Student: The target is a Por secretion system C-terminal sorting domain-containing protein from Chitinophagaceae, possibly just one domain of it: MHPGNIQLTLLNDGLDLLEVAVSKPGDLILKVLDVQGRIAKTIIEKVELGAQQLYLNMTDLNTGNYVLNAFIGGTFIQAIRFIKP

The starting binder is a nanobody: QVQLQESGGGLVQAGGSLRLSCAASGSSISSYAAGWYRQAPGKEREFVAAILRNGGTVYADSVKGRFTISRDNAKNTVYLQMNSLKPEDTAVYYCAVVPLGSRNYLYWGQGTQVTVSS

Predicted complex (target, then binder):
């Protein structure tokens, strides 16, 4: 069962764009993990049913490789690997 | 500004199929997430399906397995393929898009009527 979908786009100006679509509203929880699997940042956004686009502030993350794990209502949606420049 | 125009609605018997189109002008749909909503008389507008720029989709439980949202960036058009139609699918269907950086659908079409008879 896939209660949502996400897409991350890294932007040049320090904020990043997250597209999210969900089949139910609620809290979207984003856990950003480093290469050791430690949580480097947690972002919580309320989301409405359907599609929306959110700006994420990840300017406090060091340069490196990360995985963004997304959850809605406690249910895992998706993992995205990205490189923070 | 983007303008959206739905087409493809009509009268169909239960069990039949329809394909709705949402043609965009004024801007490329490749910059938007898109969705379909519907509203039956006397009811609130309800979510049907959404598609992200990368092609990821989400569906309302009532339409999963029967409806498919898709997009054709070359034709600047979003589609809703509706199969195995039921009388409860009768509604006005609206397409809508979310521009980059918006938390809300900012642009909506005018709607197309779908009527499913028994």
């Amino acid at each position: 069962m896939h209660p949502g979908n996400i897409q991350l786009t890294l932007l040049n100006d320090g904020l990043d764009l997250l597209e999210v679509a969900v089949s139910k509203p609620g809290d979207l929880i984003l856990k950003v993990l480093d290469v050791q699997g430690r949580i480097a940042k947690t972002i919580i956004e309320k989301v409405e049913l359907g599609a929306q686009q959110l700006y994420l502030n990840m300017t406090d993350l060091n340069t490196g490789n990360y995985v963004l794990n997304a959850f809605i209502g406690g249910t895992f949606i998706q993992a995205i690997r990205f490189i923070k420049p | 500004q983007v303008q959206l125009q739905e087409s493809g609605g009509g009268l169909v018997q239960a069990g039949g199929s329809l394909r709705l189109s949402c043609a965009a002008s004024g801007s490329s749909i490749s910059s938007y997430a898109a969705g379909w909503y519907r509203q039956a008389p006397g009811k609130e507008r309800e979510f049907v399906a959404a598609i992200l720029r990368n092609g990821g989709t989400v569906y309302a439980d009532s339409v999963k397995g029967r409806f498919t949202i898709s997009r054709d960036n070359a034709k600047n058009t979003v589609y809703l393929q509706m199969n195995s139609l039921k009388p409860e699918d009768t509604a006005v269907y609206y397409c809508a898009v979310v521009p980059l950086g918006s938390r809300n659908y900012l642009y909506w079409g005018q709607g197309t009527q779908v009527t499913v008879s028994s």

How does it sit?

Tutor: All structures and binding effects here are calculated, and only experiments could confirm them. Numbering runs sequentially along each chain, without an antibody scheme. The binder's CDR2 lies against the target's strands around Asn5, Gln7 and Ala21, with binder Arg53 forming a salt bridge to target Glu19. CDR3 follows the target's Ala51 to Leu54 and reaches Glu45, while framework Tyr37 and Phe47 meet the target loop around Leu49.

Student: What does Leu52Phe do? That CDR2 leucine packs against the target's Asn5, Ile6, Glu19 and Ala21.

Tutor: It gives a predicted loss. The ring touches target Glu19, Val20 and Ala21 but leaves Asn5 and Ile6. Binder Asn54 also loses its backbone hydrogen bond to Gln7, and binder Val58 its hold on Val22 and Ser23, so the extra bulk probably displaces the loop.

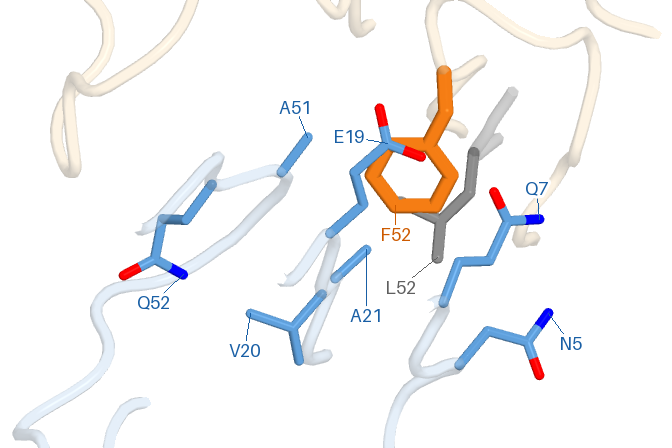
Leu52Phe near target Asn5, Glu19 and Ala21, with the old side chain gray, the new one orange and target residues blue. Each close-up shows one of several predicted models, with close polar atoms joined by dashes; some don't hold up in repeat predictions, and the text doesn't count them.

Student: Suppose Leu52Ser comes with Tyr32Thr and Tyr59Phe. Tyr32 in CDR1 has no steady contact, and Tyr59 in CDR2 only grazes target Ser23.

Tutor: That candidate is a much poorer predicted binder, with no reliable placement on the target. Losing leucine's packing is a plausible cause, but the substitutions cannot be separated.

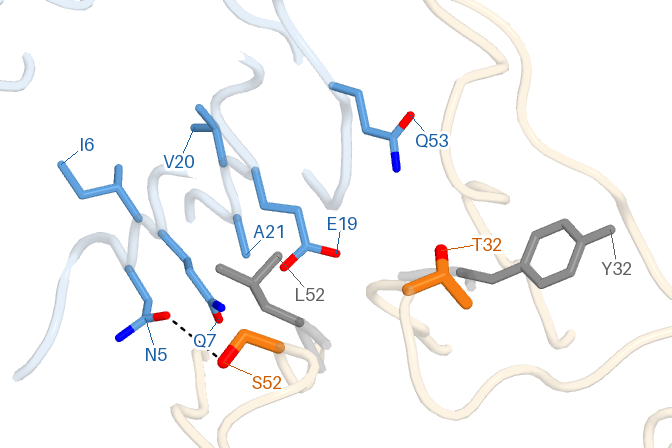
Leu52Ser and Tyr32Thr, shown with target Asn5, Ile6, Glu19 and Ala21.

Student: How about Gly101Gln in CDR3, where glycine makes a backbone hydrogen bond to target Gln53?

Tutor: Predicted binding is essentially unchanged. Glutamine gives up that bond and rests against target Tyr55, perhaps an even trade. We keep the starting design.

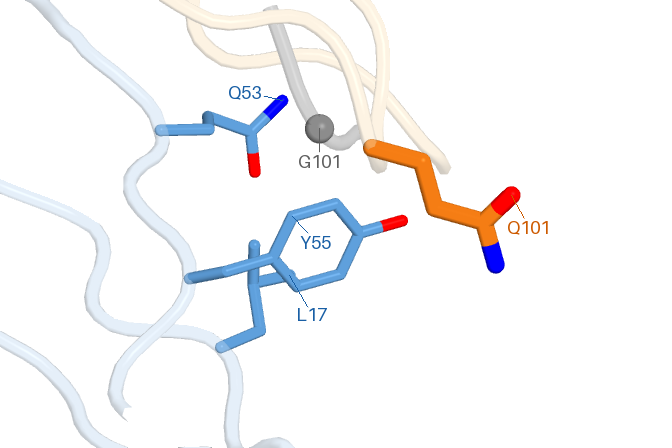
Gly101Gln beside target Leu17, Gln53 and Tyr55.

Student: And Leu52Asp, at the leucine lying between target Ile6 and Ala21?

Tutor: It is predicted to destabilize the complex severely, and no dependable binding geometry emerges. Aspartate would replace a hydrophobic contact with a negative charge close to target Glu19, likely incurring both repulsion and the cost of shedding water.

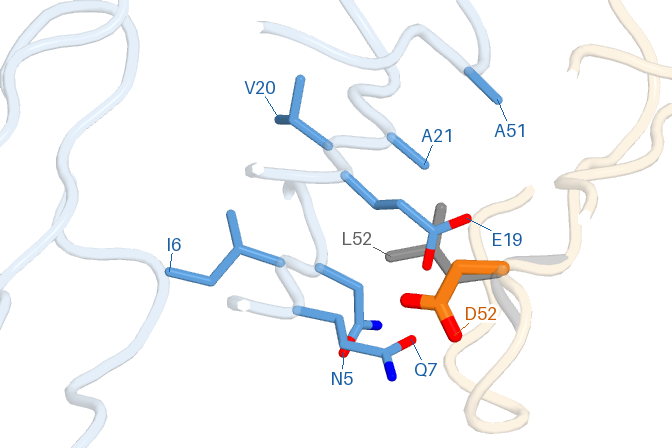
Leu52Asp laid onto the earlier design's pose, near target Ile6, Glu19 and Ala21.

Student: Ala50 in CDR2 just brushes target Ala21 and Ala51. What happens with Ala50Val?

Tutor: It is computed to be unfavorable. Valine does pack against target Ala51, so the contacts don't explain the result, though a branched side chain may be cramped there.

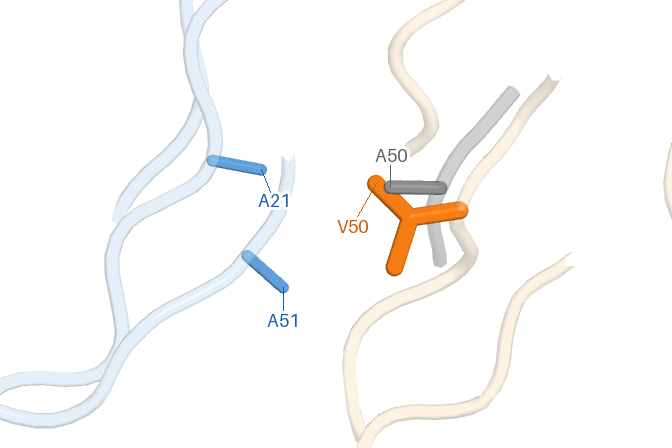
Ala50Val with target Ala21 and Ala51.

Student: What about Leu52Trp, again replacing the leucine against the target's Asn5, Ile6, Glu19 and Ala21?

Tutor: A large predicted loss, with the binder's position left uncertain. Tryptophan is hydrophobic, but so is phenylalanine, and together they suggest that this site cannot comfortably hold an aromatic ring.

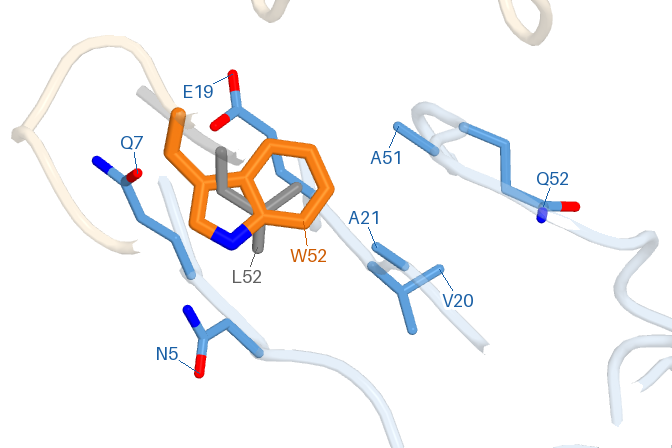
Leu52Trp near target Asn5, Glu19, Val20 and Ala21.

Student: Leu100 in CDR3 packs against target Leu17. How does Leu100His fare?

Tutor: It is expected to enhance affinity, and this becomes the best design so far. Histidine makes only light contact with target Leu17, Gln53 and Tyr55. A more polar ring may suit that mixed surface, but such faint contacts don't establish a reason.

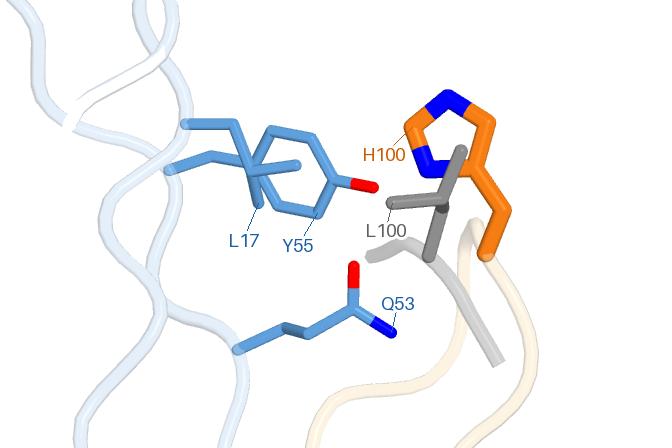
Leu100His beside target Leu17, Gln53 and Tyr55.

Student: Then add Tyr32Phe, at the CDR1 tyrosine with no steady target contact.

Tutor: That is a predicted gain, and it is carried forward with His100. Phenylalanine has no lasting contact either, although binder Phe47 now reaches target Ser23. Any benefit of removing the hydroxyl is presumably indirect, perhaps through how the binder's loops settle.

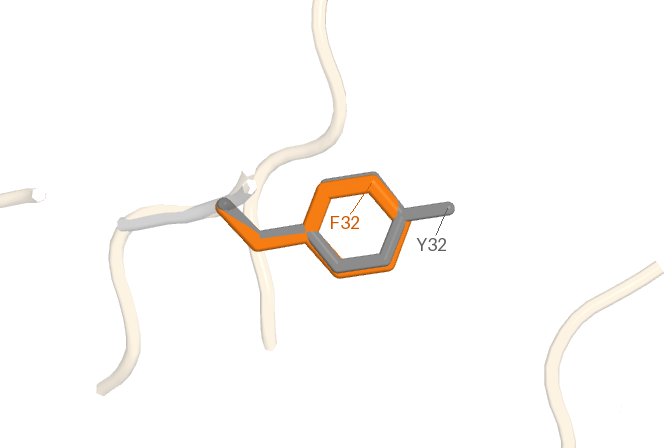
Tyr32Phe, with no target residue close enough to be drawn.

Student: Consider Pro99Leu, Gly101Ser and Arg103Glu together in CDR3. Pro99 and Gly101 now make backbone hydrogen bonds to target Gln53 and Tyr55, respectively. Arg103 forms a salt bridge with target Glu45 and bonds to the backbones of Lys46 and Gln53.

Tutor: The combination is expected to reduce affinity sharply. Leu99 and Glu103 have no steady contacts, Ser101 only skims target Gln53 and Tyr55, and binder Tyr37 loses its bond to Leu49. Reversing the charge facing Glu45 is a likely contributor, though the other substitutions may also disturb the loop.

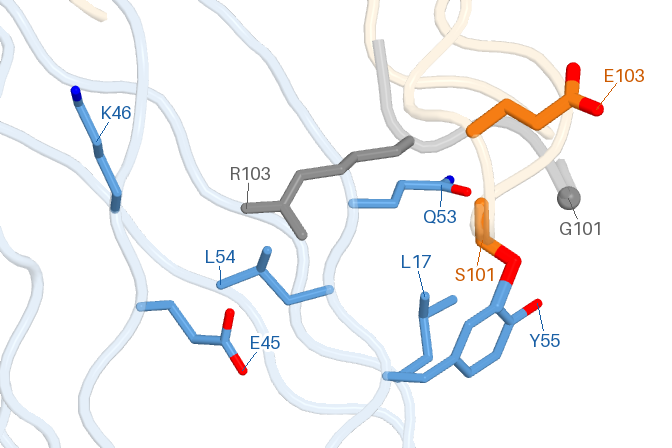
Arg103Glu and Gly101Ser, shown with target Glu45, Lys46, Gln53 and Tyr55.

Student: And His100Ala, Asn104Leu and Tyr105Trp? His100 lightly touches target Leu17, Gln53 and Tyr55, and Asn104 grazes Gln52. Tyr105 packs on target Gly50 and Ala51 and hydrogen bonds to the Ala51 backbone.

Tutor: This set is computed to be strongly unfavorable, and it yields no trustworthy pose. Tryptophan lacks tyrosine's hydroxyl and needs more room, which could matter, but no single substitution can be blamed.

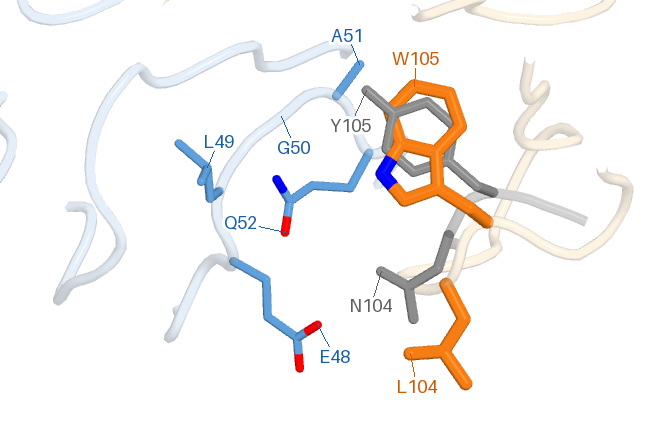
Tyr105Trp and Asn104Leu near target Glu48, Gly50, Ala51 and Gln52.

Student: What of Ala33Ser, Thr57Ala and Asn104Arg? Ala33 in CDR1 brushes target Glu19 and Ala51, Thr57 in CDR2 makes a backbone hydrogen bond to target Asn5, and Asn104 has its glancing contact with Gln52.

Tutor: The candidate is a better predicted binder and becomes the best design so far. Ser33 hydrogen bonds to target Glu19, and Ala57 keeps the Asn5 bond, which needs only its backbone. Arg104 forms a salt bridge with target Glu48, bonds to the backbones of Leu49 and Ala51, and packs on Gln52, while binder Ser102 loses a backbone bond to Gln53. Arginine's reach and charge look well suited to this acidic loop, but its share of the gain isn't isolated.

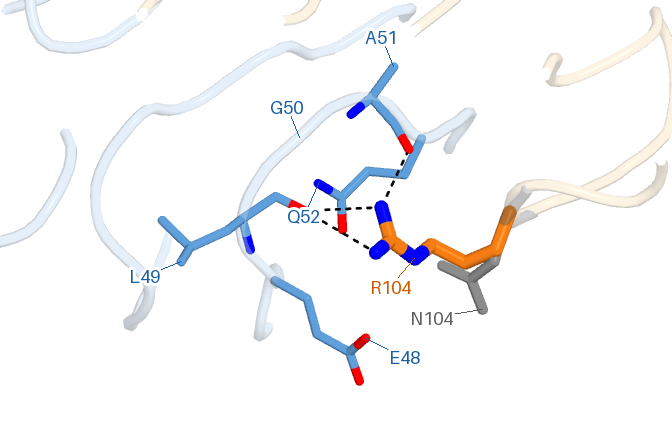
Asn104Arg with target Glu48, Leu49, Ala51 and Gln52.

Student: Val98 in CDR3 sits against target Ala51 and Gln53. Does Val98Ile change anything?

Tutor: It is predicted to destabilize the complex greatly. Isoleucine touches the same residues, and binder His100 and Ser102 even gain contacts. However, binder Arg103 loses its salt bridge to Glu45, and Tyr37 and Ser33 lose their hydrogen bonds to Leu49 and Glu19. One added carbon in a snug site may shift the surrounding interface.

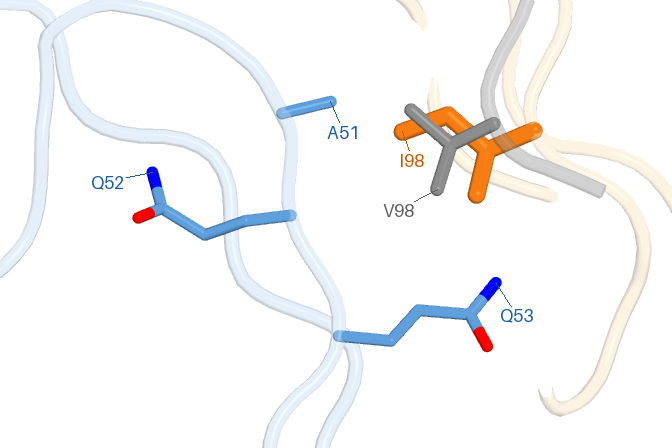
Val98Ile against target Ala51, Gln52 and Gln53.

Student: What about Ser31Ile, at a CDR1 serine without steady target contact?

Tutor: It is computed to be about neutral and isn't kept. Isoleucine doesn't engage the target either, so its hydrophobic surface apparently has nothing to offer.

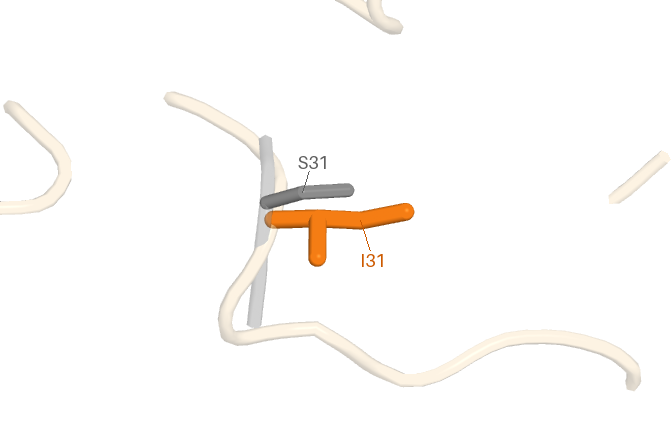
Ser31Ile, with no target residue near enough to be shown.

Student: Leu52 now touches target Val20 as well as Asn5, Ile6, Glu19 and Ala21. How does Leu52Val compare?

Tutor: It makes a poorer predicted binder. Valine retains only target Glu19 and Ala21, and seems too short to span the neighboring strands as leucine does.

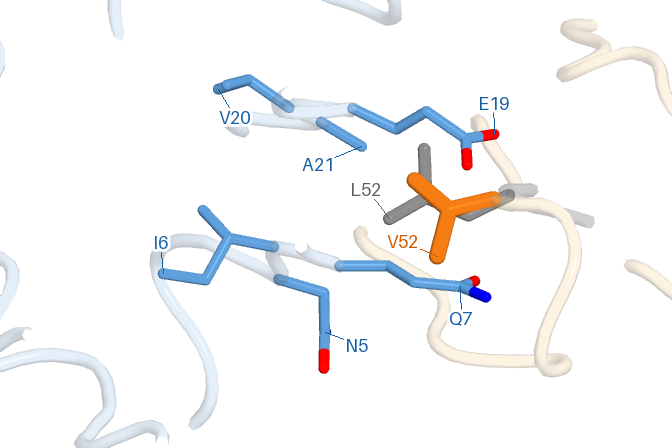
Leu52Val near target Asn5, Ile6, Glu19, Val20 and Ala21.

Student: And Leu52Phe in the present design, with leucine making those same contacts?

Tutor: Here the predicted loss is large, and the binder finds no convincing position. The substitutions acquired since the start don't rescue the ring, which again points to a need for leucine's size and shape.

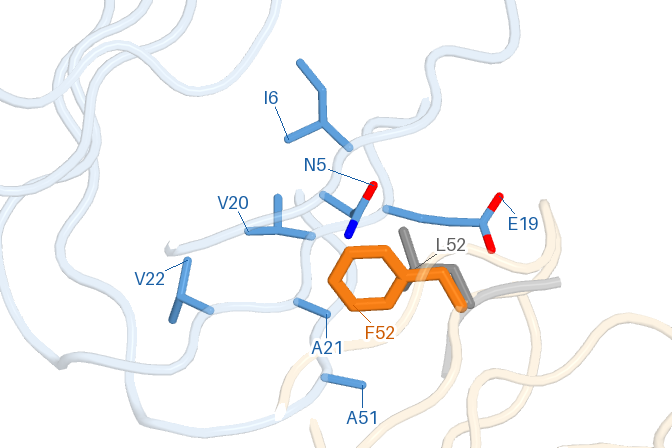
Leu52Phe laid onto the earlier design's pose, near target Ile6, Glu19, Val20 and Ala21.

Student: Ser33 hydrogen bonds to target Glu19. What does Ser33Pro do?

Tutor: Expected affinity stays about level, and serine is retained. Proline packs against target Glu19 and Gln53, and binder Arg103 picks up target Leu54. Packing apparently can stand in for that hydrogen bond.

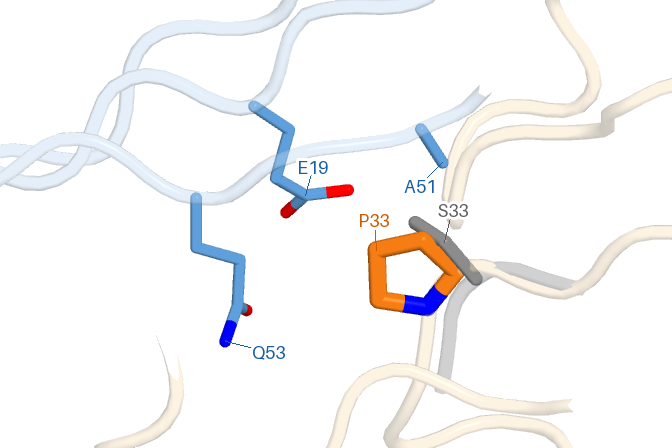
Ser33Pro beside target Glu19, Ala51 and Gln53.

Student: Val58 in CDR2 rests on target Gly4, Ala21 and Val22. How about Val58Ile?

Tutor: It is expected to reduce affinity. Isoleucine keeps those contacts and adds target His2, Pro3 and Ser23, so the contacts alone don't account for the result. Touching more of the target need not mean fitting it better.

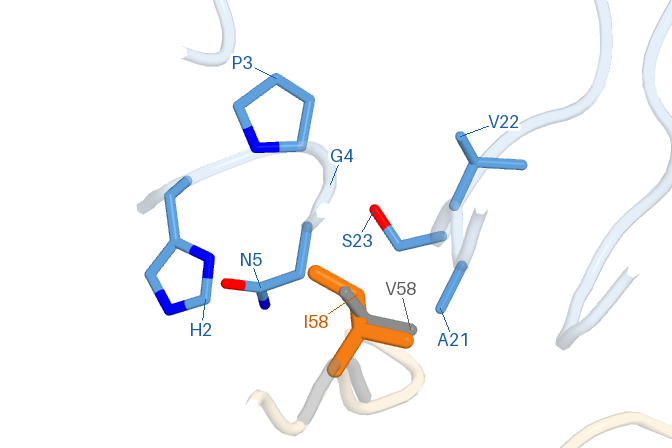
Val58Ile with target His2, Pro3, Gly4, Ala21, Val22 and Ser23.

Student: Which design comes out best overall?

Tutor: The one carrying Tyr32Phe, Ala33Ser, Thr57Ala, Leu100His and Asn104Arg. It is a far better predicted binder than the start, and its interface is modelled with confidence: QVQLQESGGGLVQAGGSLRLSCAASGSSISSFSAGWYRQAPGKEREFVAAILRNGGAVYADSVKGRFTISRDNAKNTVYLQMNSLKPEDTAVYYCAVVPHGSRRYLYWGQGTQVTVSS

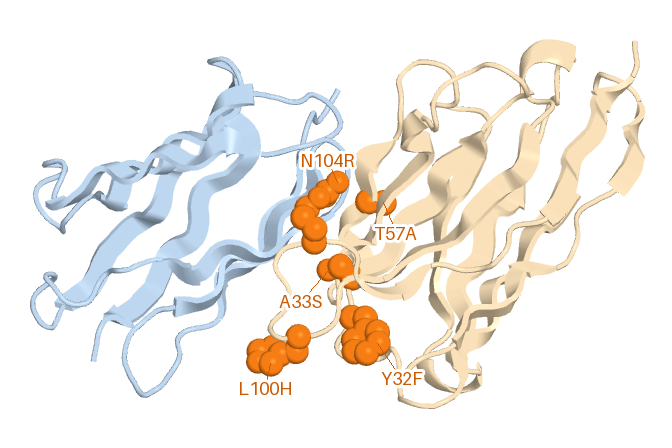
The whole final complex, with the target pale blue, the binder pale orange and side chains that differ from the start as orange spheres.

Student: So what does this target want from a binder?

Tutor: The predictions favor closely fitted aliphatic side chains: Leu52 across the target's Asn5, Ile6 and Glu19 to Ala21, Val98 against Ala51 and Gln53, Val58 against Gly4, Ala21 and Val22, and a small alanine at binder position 50.

Around these, the favored design pairs binder Arg53, Arg103 and Arg104 with target Glu19, Glu45 and Glu48. Binder Tyr37 and Tyr105 hydrogen bond to the target's backbone, Phe47 covers Leu49 and Gly50, and the CDR2 and CDR3 backbones bond to the target's strands. Histidine at binder position 100 and phenylalanine at 32 are preferred for less evident reasons, while 31, 33 and 101 show some tolerance.

The predictions argue against extra bulk at binder positions 50, 58 and 98, against aromatic, shorter or acidic replacements for Leu52, and, more tentatively, against negative charge facing the target's glutamates.